Client: My target is a bacterial DUF427 domain-containing protein: MKPSTGNPAPGYRKHPGHRIEAKPAKERVRVTFNGEVIADSREAIKLEESGHPAVYYLPRKDVKMDRLIRSSHRTHCPFKGDAAYFSLMNGPDNAVWTYEQPYDEMSVIKDRLAFYPGKVDSIFAARE

My starting binder is a nanobody: QVQLQESGGGLVQPGGSLRLSCAASGFTIDDYDMSWVRQAPGEGREWVSYIIKGKNIVYYADSVKGRFTIARDNVKNTLYLLMDSLKSDDTAVYYCARYIWDPALFISYNDRAVWGQGTQVTVSS

Where do they meet?

Consultant: With each chain numbered sequentially, not by an antibody scheme, the binder's CDR2 and framework W47 cover target G51, P53, P117 and G118, all in loops. CDR3 reaches target strand residues V55, T75 and W97, plus loop residues including H15, H18, H52, P78, F79 and Y116. All structures and outcomes here are computed predictions, untested by experiment.

Client: Is the first trial, L105I, a downgrade from the starting design?

Consultant: No, a predicted upgrade, and it becomes the incumbent, the design that further changes build on. Either side chain at this CDR3 position rests on target T75, while binder Y50 gains a hydrogen bond to the target's G51 backbone. Isoleucine's earlier branching may subtly reseat the loop.

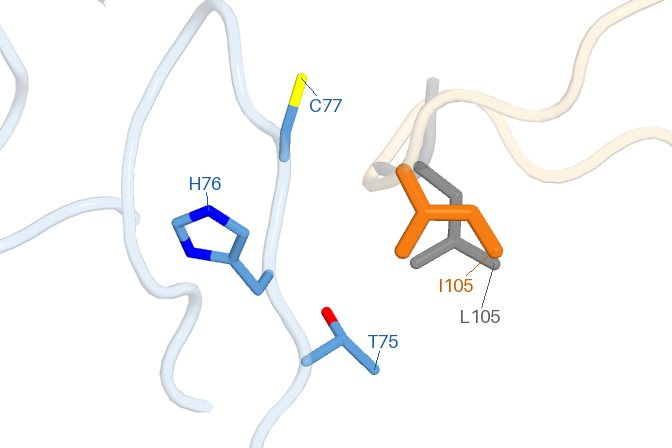
L105I beside target T75, H76 and C77, with the old side chain gray, the new one orange and target residues blue. These views use one predicted model apiece and draw its polar contacts as dashes; the text counts only contacts that most of the models share.

Client: Does A113Y loosen the binder's hold?

Consultant: Yes, the modelled hold is reduced, so alanine stays. In CDR3, A113 has no steady contact, and tyrosine only grazes target G51. Binder Y50 loses its new hydrogen bond, and binder W47 and Y59 lose contact with target H52 and P117, respectively. The ring may fit poorly among its present neighbours.

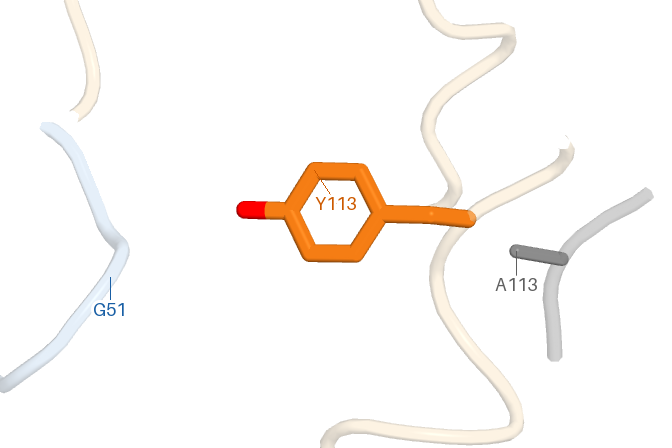
A113Y beside target G51.

Client: Say whether P103Y raises binding.

Consultant: It doesn't; predicted binding falls sharply. This CDR3 proline nestles against target V55, W97 and Y116. Tyrosine keeps the aromatic partners but trades V55 for target P117, which binder I57 stops touching; binder Y50's hydrogen bond also goes. The spot seems suited to proline's compact, rigid ring.

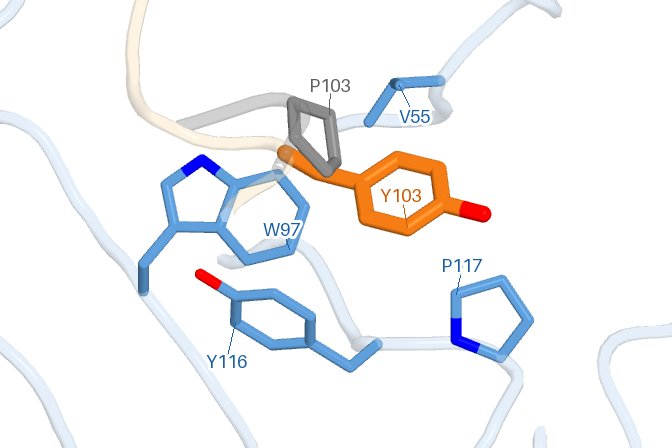
P103Y among target V55, W97, Y116 and P117.

Client: Predict the consequence of W101M for target engagement.

Consultant: Probably weaker engagement. In the incumbent, this CDR3 tryptophan hydrogen-bonds to target H52 and lies against H52, P53 and P117. Methionine loses the bond and the P117 contact. Binder P103 gains a backbone bond to target K80 but leaves target Y116. A flexible chain apparently cannot replace the broad indole.

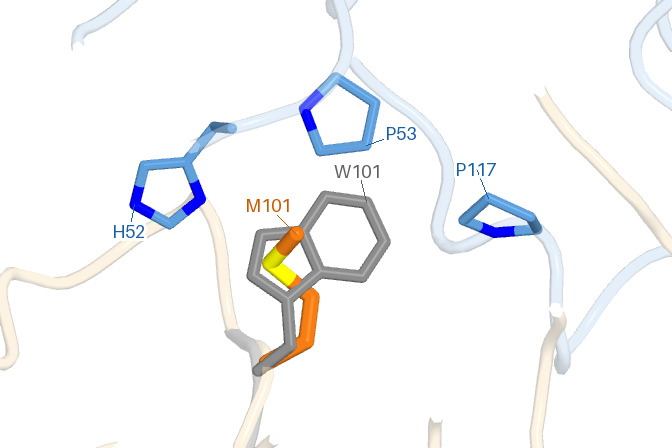
W101M with target H52, P53 and P117.

Client: Would you expect F106L to help?

Consultant: No, it should hinder engagement. The CDR3 phenylalanine sits among target H15, H18, P78 and F79, whereas leucine meets target E49 and H52 instead, and binder P103 loses target V55. That cluster of rings likely prefers an aromatic partner.

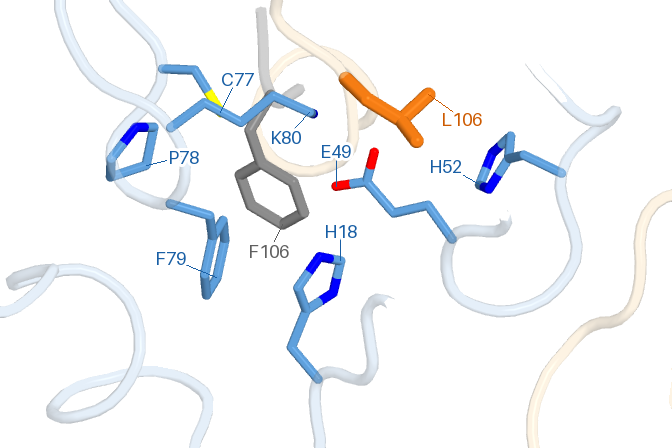
F106L with target H18, E49, H52, P78 and F79.

Client: Is Y99V+R112G+A113Y a stronger or weaker binder than the incumbent?

Consultant: Stronger, by prediction, and all three CDR3 changes carry forward. Binder position 99 has no steady contact either way. R112G gives up a hydrogen bond to target H52, while the new Y113 lies against H52 and hydrogen-bonds to both it and the target's G51 backbone. Binder Y50 loses its bond to that backbone. Since A113Y alone hurts, the smaller residues may give the ring room or flexibility, but their contributions cannot be separated.

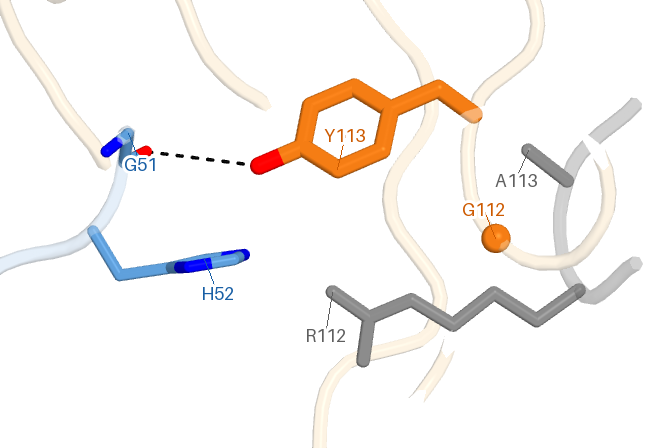
A113Y and R112G beside target G51 and H52.

Client: Should S108P be considered a downgrade from this new incumbent?

Consultant: No, essentially a lateral move in the predictions, and serine stays. Neither residue makes steady target contact from this CDR3 position, which may explain the tolerance.

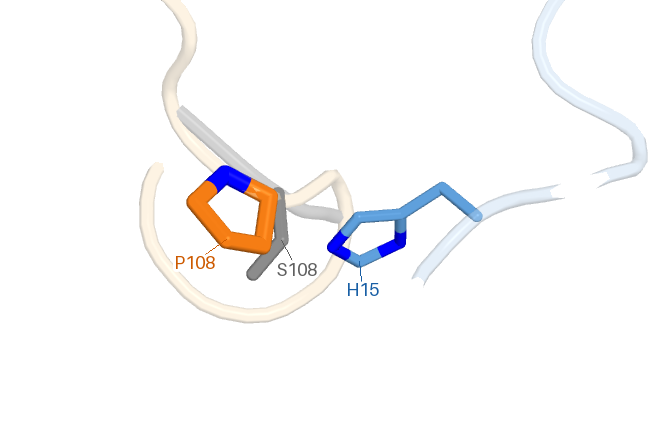
S108P with target H15.

Client: Does Y113F reduce how well the binder holds on?

Consultant: No, the computed hold is about the same, and the incumbent keeps tyrosine. Phenylalanine lacks the hydroxyl and loses the hydrogen bonds to target G51 and H52, yet still leans on H52. That suggests the ring matters more than the bonds.

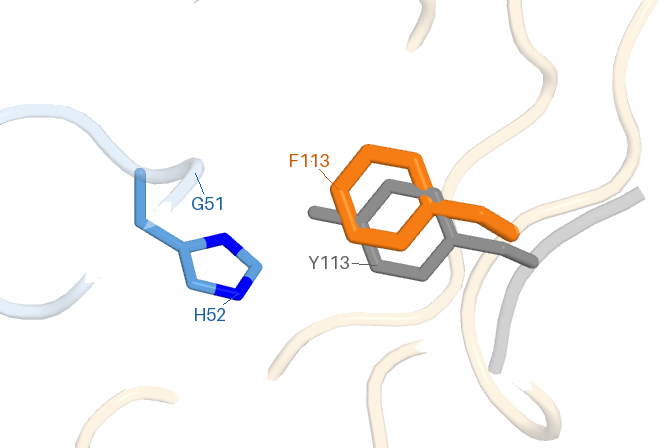
Y113F beside target G51 and H52.

Client: Tell me whether Y59V raises binding.

Consultant: It doesn't; it lowers predicted binding. The CDR2 tyrosine presses against target P53, which valine scarcely reaches. Aromatic faces pair well with proline rings, and valine is probably too short to substitute.

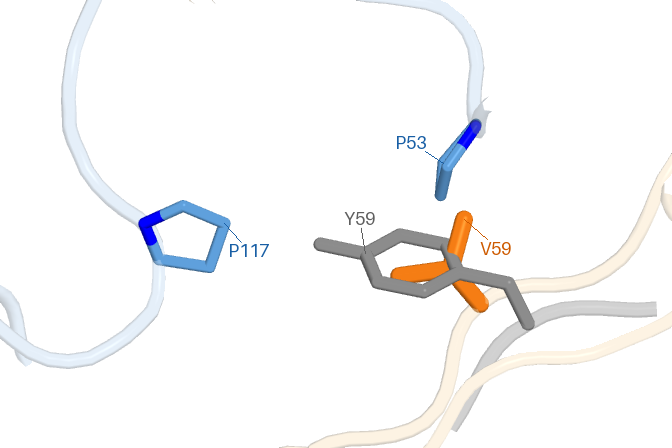
Y59V with target P53 and P117.

Client: What do you predict for engagement with Y50S?

Consultant: Probably much weaker engagement. This CDR2 tyrosine also covers target P53. Serine only brushes it, and binder I57 comes away from target P117. Removing the ring seems to undermine neighbouring packing too.

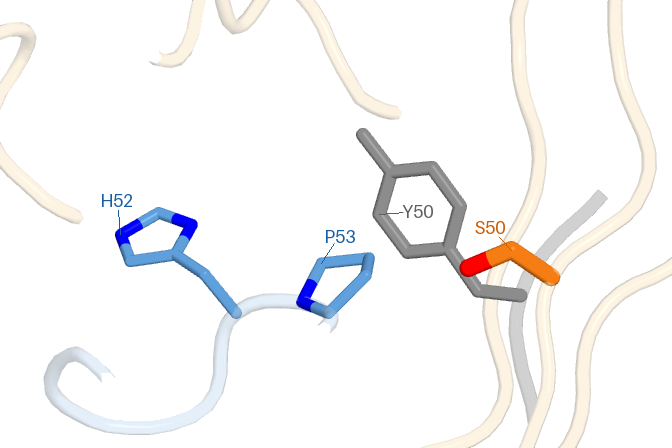
Y50S beside target H52 and P53.

Client: Would you expect Y50I+I57L+D102W to help the binder engage?

Consultant: No, I expect it to hinder engagement severely. In CDR2, I50 still meets target P53, but L57 only skims target P117 and D121. In CDR3, D102's hydrogen bond and packing with target Y116 give way to a glancing tryptophan contact. The pose shifts: binder K55, Y59 and W101 lose packing, and despite new hydrogen bonds elsewhere, binder D62 lands near the like-charged target E27. No single change can take the blame.

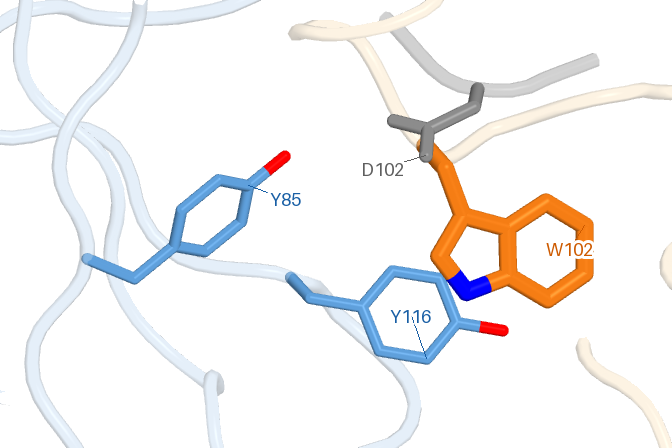
D102W with target Y85 and Y116.

Client: Is Y113L stronger or weaker than the incumbent?

Consultant: Weaker, as modelled. Leucine keeps none of tyrosine's contacts with target G51 and H52. Given that phenylalanine is tolerated, a flat ring against the histidine seems to count for more than hydrophobicity alone.

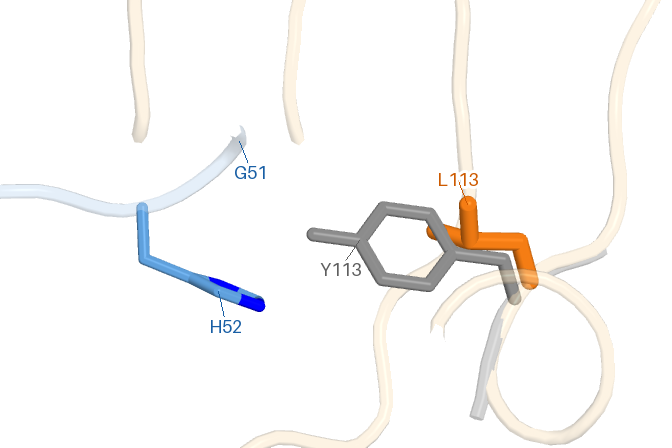
Y113L beside target G51 and H52.

Client: Does Y113P count as a downgrade?

Consultant: Yes, a large predicted downgrade. Proline likewise loses target G51 and H52. It also restricts the backbone and removes an amide hydrogen, which could distort the base of CDR3 and explain the heavier penalty.

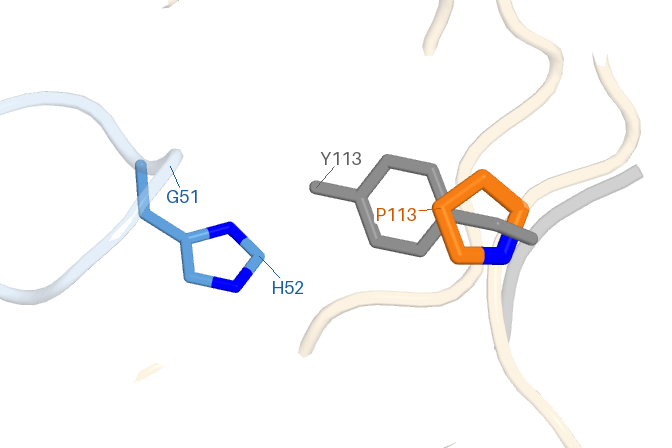
Y113P beside target G51 and H52.

Client: Does I57D weaken the hold on the target?

Consultant: Yes, the expected hold is reduced. This CDR2 isoleucine rests on target P117, while aspartate finds no steady partner. Binder K55 gains a hydrogen bond to the P117 backbone but stops packing against target G118. A carboxylate is probably a poor match for proline's nonpolar ring.

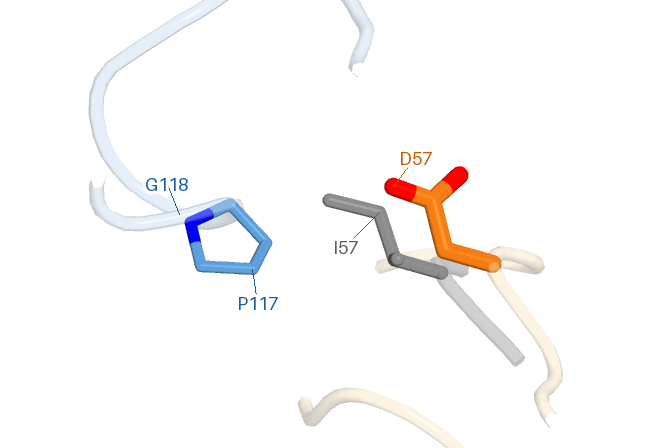
I57D with target P117 and G118.

Client: Say whether I29L raises binding.

Consultant: It does in the predictions, and it joins the incumbent. Neither residue makes steady target contact from this CDR1 position. Elsewhere, binder Y50 regains its bond to the target's G51 backbone, binder W101 trades packing on target H52 for P117, and binder Y113 loses its bond to H52. The effect may be indirect; these mixed shifts don't clearly explain it.

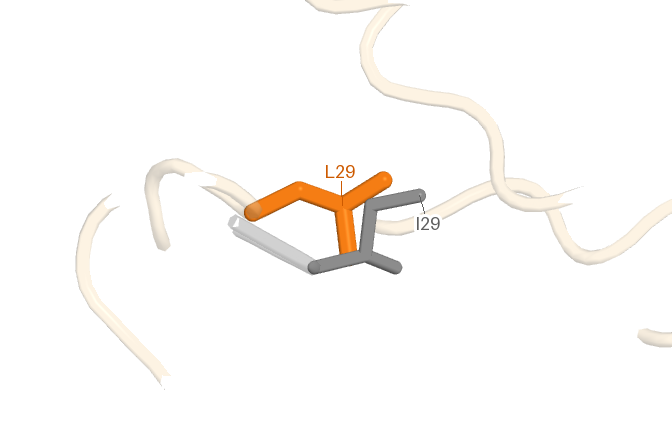
I29L, with no target residue close enough to be drawn.

Client: Predict what P103V does to engagement.

Consultant: Probably far weaker engagement, so proline stays. It touches target V55, W97 and Y116, and its backbone hydrogen-bonds to target K80. With valine, the binder cannot be placed reliably, leaving no new contacts to interpret. As tyrosine also fares badly, proline's shape and backbone constraint may both matter.

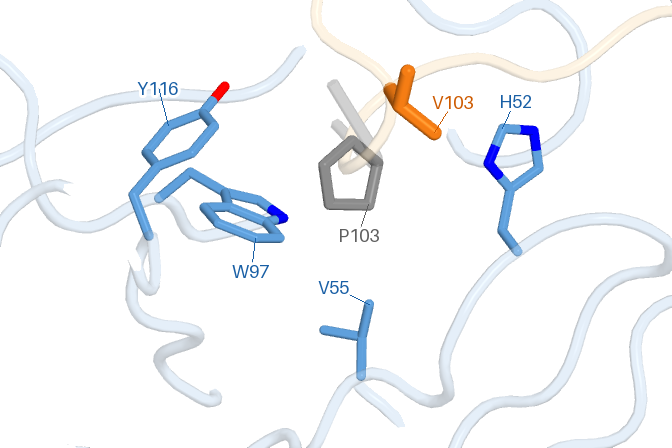
P103V with target H52, V55, W97 and Y116.

Client: Which design is best overall?

Consultant: The one carrying I29L+Y99V+L105I+R112G+A113Y, predicted to bind far better than the start, with a confidently modelled interface: QVQLQESGGGLVQPGGSLRLSCAASGFTLDDYDMSWVRQAPGEGREWVSYIIKGKNIVYYADSVKGRFTIARDNVKNTLYLLMDSLKSDDTAVYYCARVIWDPAIFISYNDGYVWGQGTQVTVSS

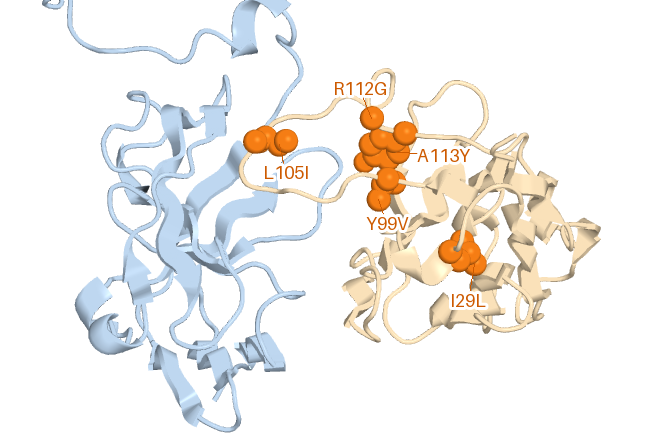
The final complex, with the target pale blue, the binder pale orange and side chains that differ from the start as orange spheres.

Client: What does this target want from a binder?

Consultant: The predictions favor rings and nonpolar side chains against its prolines and histidines. Binder W47, Y50, Y59 and W101 surround target P53, while binder I57 and W101 cover target P117. Binder 103 does best as proline against target V55, W97 and Y116, binder 105 as isoleucine on target T75, and binder 106 as an aromatic among target H15, H18, P78 and F79. Hydrogen bonds from binder K55, D102 and A104 to target G118, Y116 and Y99, respectively, appear in both the starting and final designs, though no trial isolates their worth.

Around that core, the predictions favor leucine at binder 29 and tyrosine or phenylalanine at binder 113, with the ring accompanied by binder V99 and G112. They disfavor shrinking the interface aromatics, putting aspartate at binder 57, replacing binder P103 or introducing proline at binder 113.